# A nanobody against a bacterial NYN domain-containing protein

Target, a bacterial NYN domain-containing protein: MKRFAFIDVQNTETTTLKVLKFALDHEKLFSYLKDKWECEKIFFYPGIQHGDDTRGELFTKLSELSAIVRPKYFFTYKNEDKIAITNCPKCNTEITQRIEMGYSWKCNCDVELAADVLDHADKNTEIFLFSGDGDFEFLIQKVIAKGCKVSIVSSAKRVPKGPRYSTSRLSTKLRKLTQASGSPVKFIEIDNLKFQIKKEAN

Starting nanobody (VHH): DVQLVESGGGLVQPGGSLRLSCAASESLSEIKFVAWYRQGPGEQRELVAVITRKGNTLYADSVKGRFTISRDNAKNMVYLLMSNLRPEDTAVYYCNRDALTPWGQGTQVTVSS

The site centred on a helical target surface carrying Val111, Glu112, Ala115, Asp116, Leu118 and Asp119. Phe138 and Lys146 lay towards one side, Arg70 and Lys72 towards another. Numbering runs sequentially along each chain, without an antibody scheme. All structures and binding effects here were computed, not measured.

## CDR2 and its neighbouring loops

The p.Asn56Gln variant was predicted to perform worse than the starting design. In CDR2, Asn56 had hydrogen-bonded to the target's Asp119, Lys146 and Leu118 backbone. The variant could not be placed reliably. Glutamine offers the same amide on a longer arm, so it probably overshot those partners.

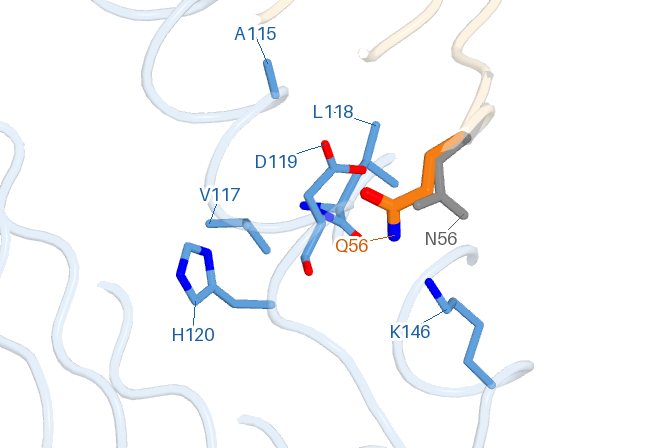
Position 56 with p.Asn56Gln overlaid on the earlier pose, old side chain gray, new one orange, and target residues including Leu118, Asp119 and Lys146 blue. The close-ups each come from a single predicted structure, whose polar contacts are dashed; a bond that most other predictions lack is treated as absent in the text.

Combining p.Lys54Gln, p.Ala99Ile and p.Leu100Ile also gave a worse prediction. Lys54 in CDR2 had held the target's Asp119 through backbone hydrogen bonds, while both CDR3 residues rested against its Lys72. Losing a positive charge or adding branched side chains could have hurt, but no dependable pose emerged to distinguish them.

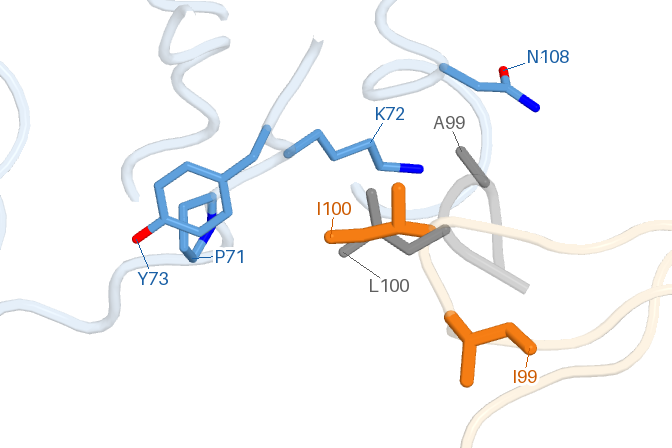
The p.Ala99Ile and p.Leu100Ile substitutions on the earlier pose, near target Lys72, Tyr73 and Asn108.

Together, p.Lys32Tyr, p.Thr52Lys and p.Thr57Glu appeared strongly unfavorable to modelled binding. Lys32 in CDR1 had formed salt bridges with the target's Glu112 and Asp116, which tyrosine cannot do. In CDR2, Thr52 had nestled against target Ala115, Leu118 and Asp119, while Thr57 was peripheral. The complex became uncertain, and no single substitution could be blamed.

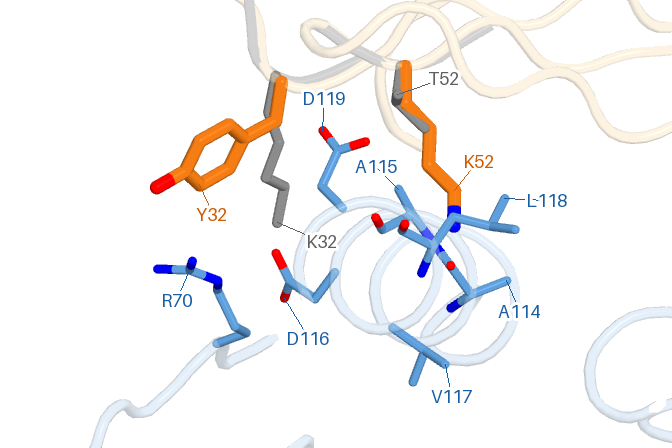
The p.Lys32Tyr and p.Thr52Lys substitutions on the earlier pose, near target Arg70, Ala115, Asp116 and Asp119.

## CDR3 and the Asp119 flank

For p.Ala99Ser, binding was expected to rise, and this became the working design. Ala99 had leaned on the target's Lys72 and Asn108, whereas serine only grazed Lys72 and Trp105. The framework hydrogen bond from Tyr37 to target Asn108 disappeared, as did some packing elsewhere. A small hydroxyl may suit these polar surroundings, but the contacts did not explain the gain.

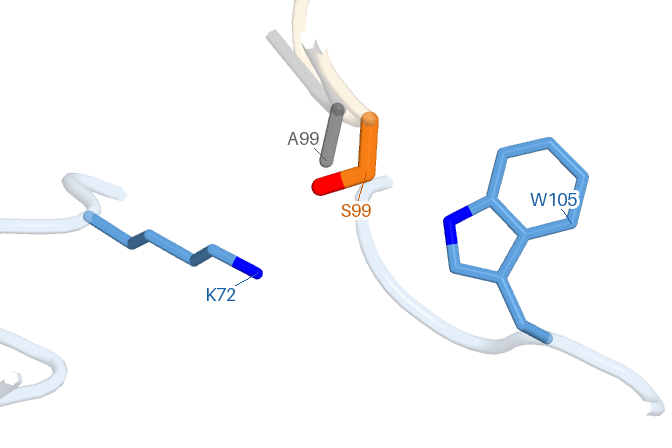
The p.Ala99Ser substitution beside target Lys72 and Trp105, with the old binder laid onto the new pose.

The p.Arg53Trp variant was predicted to perform on par with the working design and was not kept. Both side chains at this CDR2 position merely brushed the target's Asp119, suggesting that they contributed little. The pose shifted, and the binder's Lys32 lost its salt bridge to Glu112 without an evident net cost.

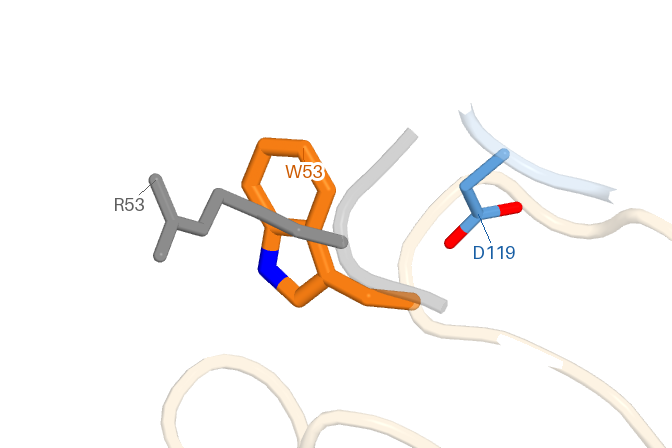
The p.Arg53Trp substitution beside target Asp119.

With p.Lys54His, p.Asn56Met and p.Asp98His, the prediction was far worse. Methionine could not reproduce Asn56's side-chain hydrogen bonds, and histidine replaced a full positive charge beside the target's Asp119. Asp98 in CDR3 had only skimmed target Glu112. Without a credible pose, the effects stayed inseparable.

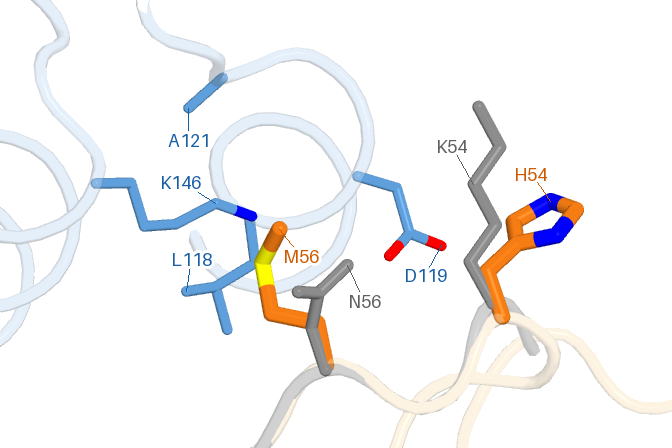
The p.Lys54His and p.Asn56Met substitutions on the earlier pose, near target Leu118, Asp119 and Lys146.

The combination of p.Thr52Lys, p.Leu58Phe and p.Leu100Tyr seemed unfavorable to predicted binding. The nanobody docked differently. Lys52 paired with the target's Glu94 instead of Asp119, and Tyr100 left Lys72 for Gly56, Glu57 and Tyr73. Phe58 hardly reached target Ile83, whereas Leu58 had packed against Leu118, Phe138 and Lys142. The new contacts apparently did not compensate for leaving the helical surface.

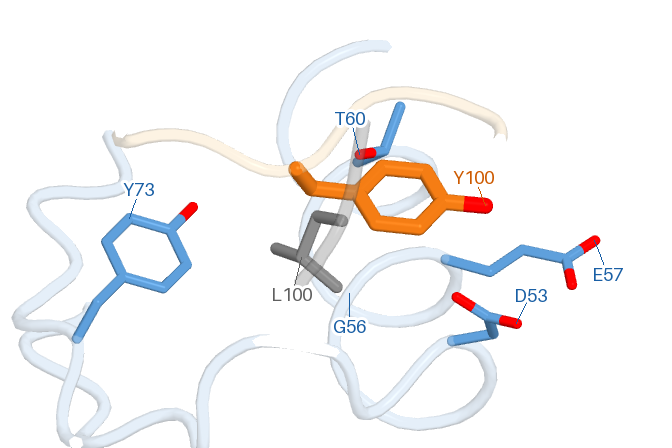
The p.Leu100Tyr substitution near target Gly56, Glu57 and Tyr73, with the old binder laid onto the new pose.

For p.Asp98Tyr alone, the model expected binding to fall sharply. No reliable complex formed, and Asp98's marginal contact with the target's Glu112 did not explain why. A bulky ring may have crowded the interface or disturbed the shape of CDR3.

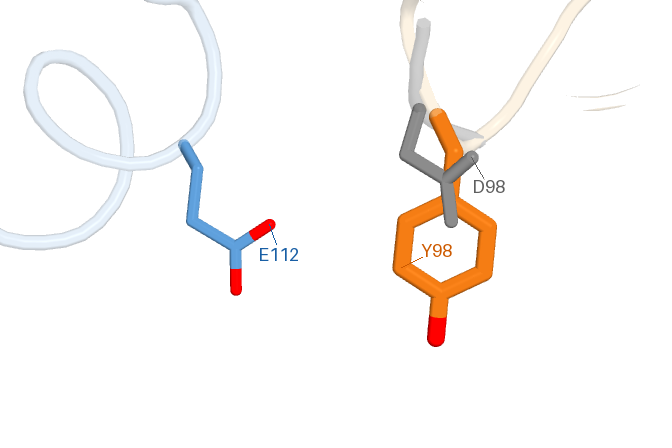
The p.Asp98Tyr substitution on the earlier pose, beside target Glu112.

The p.Ser99Thr variant roughly matched the working design in predicted binding, so serine stayed. Threonine hydrogen-bonded to the target's Lys72 and packed against it and Asn108. However, the shifted pose brought the binder's Asp98 close to the similarly charged Glu112, which may have cancelled the benefit.

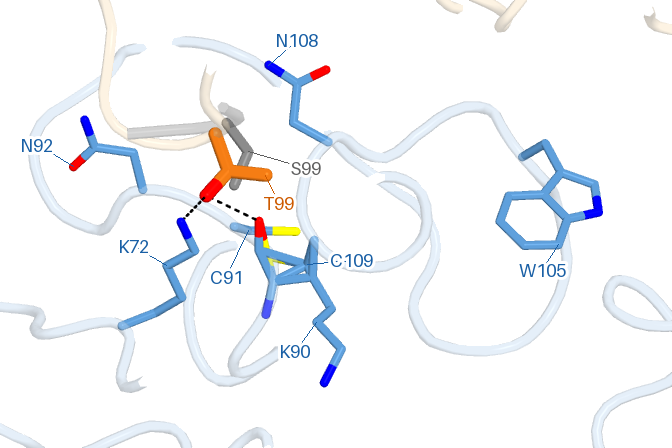
The p.Ser99Thr substitution among target Lys72, Trp105 and Asn108.

Introducing p.Asn56Lys, p.Leu58Ala and p.Asp98Phe gave a much worse prediction, with no trustworthy pose. Lysine put a positive charge where Asn56 had bonded to the target's Lys146. Alanine removed most of the side chain that had covered Leu118 and Phe138, and position 98 again received a ring. Any of these could have contributed.

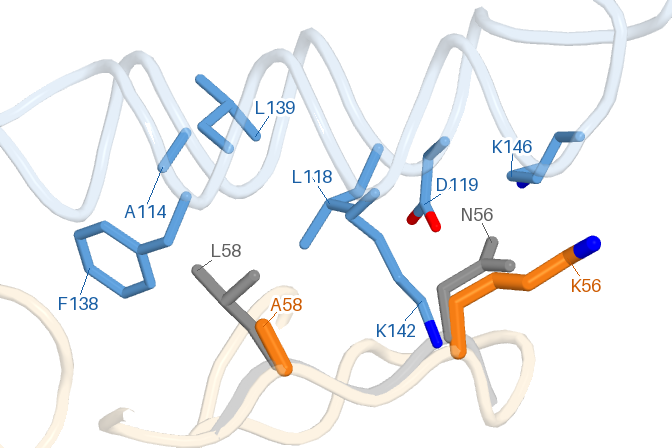
The p.Asn56Lys and p.Leu58Ala substitutions on the earlier pose, near target Leu118, Phe138, Lys142 and Lys146.

## The loops around the acidic helix

Together, p.Glu30Ser, p.Lys32Arg and p.Thr101Asn appeared favorable to modelled binding, and all were carried forward. In a shifted pose, Arg32 formed a salt bridge with the target's Asp116, where Lys32 had paired with Glu112. It also packed against target Arg70 despite their like charges, as flat guanidinium groups can. Asn101 in CDR3 gained a backbone hydrogen bond to target Asn92, while CDR1 position 30 made no lasting contact before or after. Thr52 slipped off target Leu118. No substitution could be credited individually.

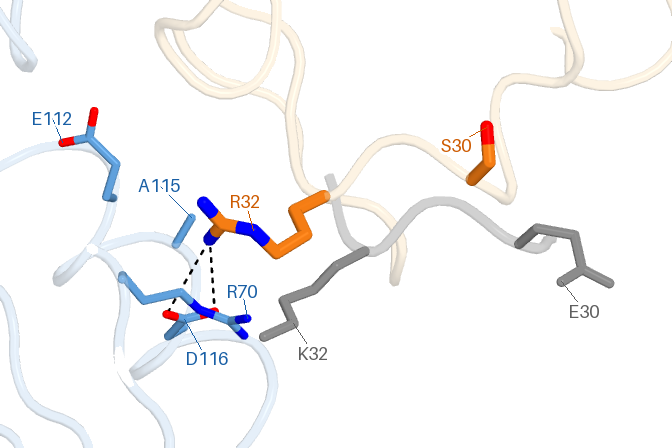
The p.Glu30Ser and p.Lys32Arg substitutions, with target Arg70, Glu112 and Asp116.

For p.Thr52Ser, binding was expected to fall. Serine kept the hydrogen bond to the target's Asp119 but lost threonine's packing against Ala115 and Asp119. The pose moved and Arg32 gained a salt bridge to target Glu112, yet the missing methyl group apparently mattered more.

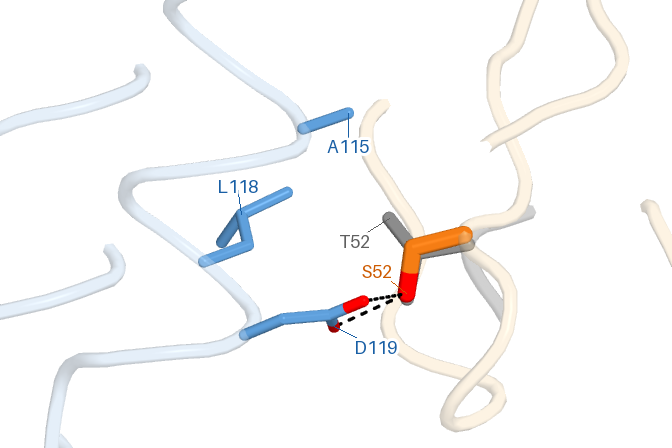
The p.Thr52Ser substitution beside target Ala115, Leu118 and Asp119.

The p.Leu100Arg variant was predicted to outperform the working design and replaced it. Leu100 had by then been making a backbone hydrogen bond to the target's Asn92, whereas arginine lay against Tyr73, an aromatic partner that suits its long, flat-ended side chain. As the pose adjusted, target Glu112 gained a salt bridge from Arg32 and a backbone hydrogen bond from Ser99. Part of the benefit was therefore probably indirect.

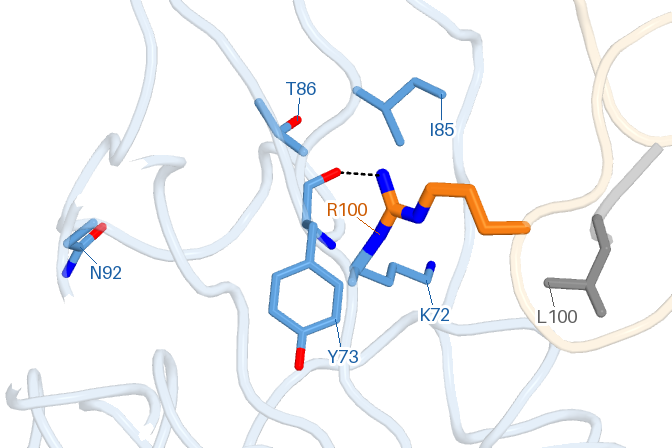
The p.Leu100Arg substitution near target Lys72, Tyr73 and Asn92.

## CDR2 against the target helices

With p.Thr52Ile, the prediction was far worse. Isoleucine preserved packing against the target's Ala115, Leu118 and Asp119 but had no hydroxyl to offer Asp119. The pose shifted, and the binder's Lys54 and Asn56 each lost a hydrogen bond to that aspartate too. Read alongside serine, this suggested that threonine's hydroxyl organized the loop's bonding while its methyl supplied the fit.

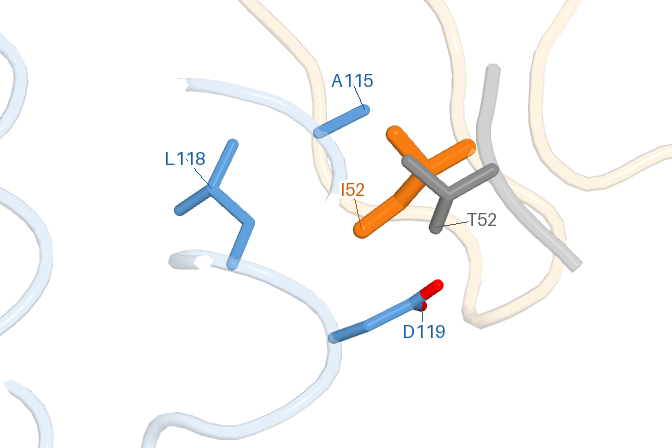
The p.Thr52Ile substitution beside target Ala115, Leu118 and Asp119.

The p.Leu58Arg substitution seemed strongly unfavorable to predicted binding and left the pose unresolved. Leu58 had covered the target's Leu118, Phe138 and Lys142. Arginine would bring charge onto a largely nonpolar patch beside a lysine, a plausible cause of the loss.

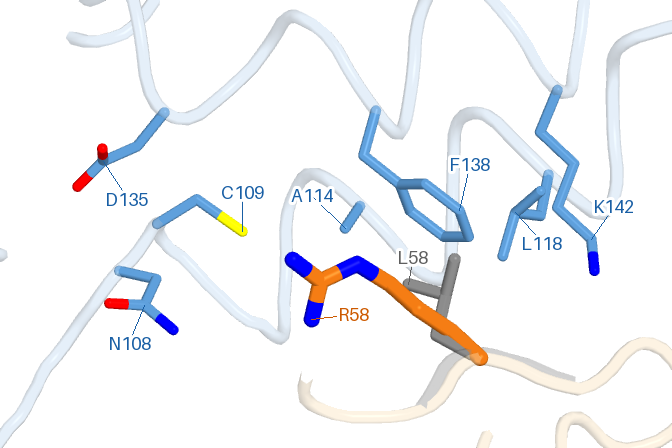
The p.Leu58Arg substitution on the earlier pose, near target Leu118, Phe138 and Lys142.

## The interface as a whole

The best design carried p.Glu30Ser, p.Lys32Arg, p.Ala99Ser, p.Leu100Arg and p.Thr101Asn. It was predicted to bind far better than the start, with a confidently modelled interface.

Final nanobody: DVQLVESGGGLVQPGGSLRLSCAASESLSSIRFVAWYRQGPGEQRELVAVITRKGNTLYADSVKGRFTISRDNAKNMVYLLMSNLRPEDTAVYYCNRDSRNPWGQGTQVTVSS

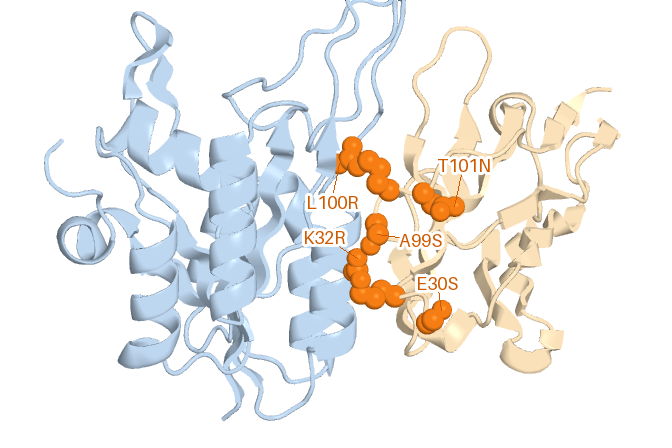
The final complex, with the target pale blue, the binder pale orange and side chains differing from the start as orange spheres.

The predictions favored preserving CDR2: Thr52 for both its hydroxyl and its methyl, Asn56 for its short amide, and Leu58 for nonpolar packing. Together with Lys54, they gripped the target's Asp119 and the neighbouring Leu118–Phe138 patch. The binder's Phe33 and Leu47 covered target Val111, though neither was varied.

Around that core, the predictions favored a positive residue at binder position 32 facing Glu112 and Asp116, a small hydroxyl side chain at 99, and arginine at 100 against Tyr73. They argued against lengthening Asn56, losing either feature of Thr52, placing a positive charge at 58, or putting a bulky ring at 98.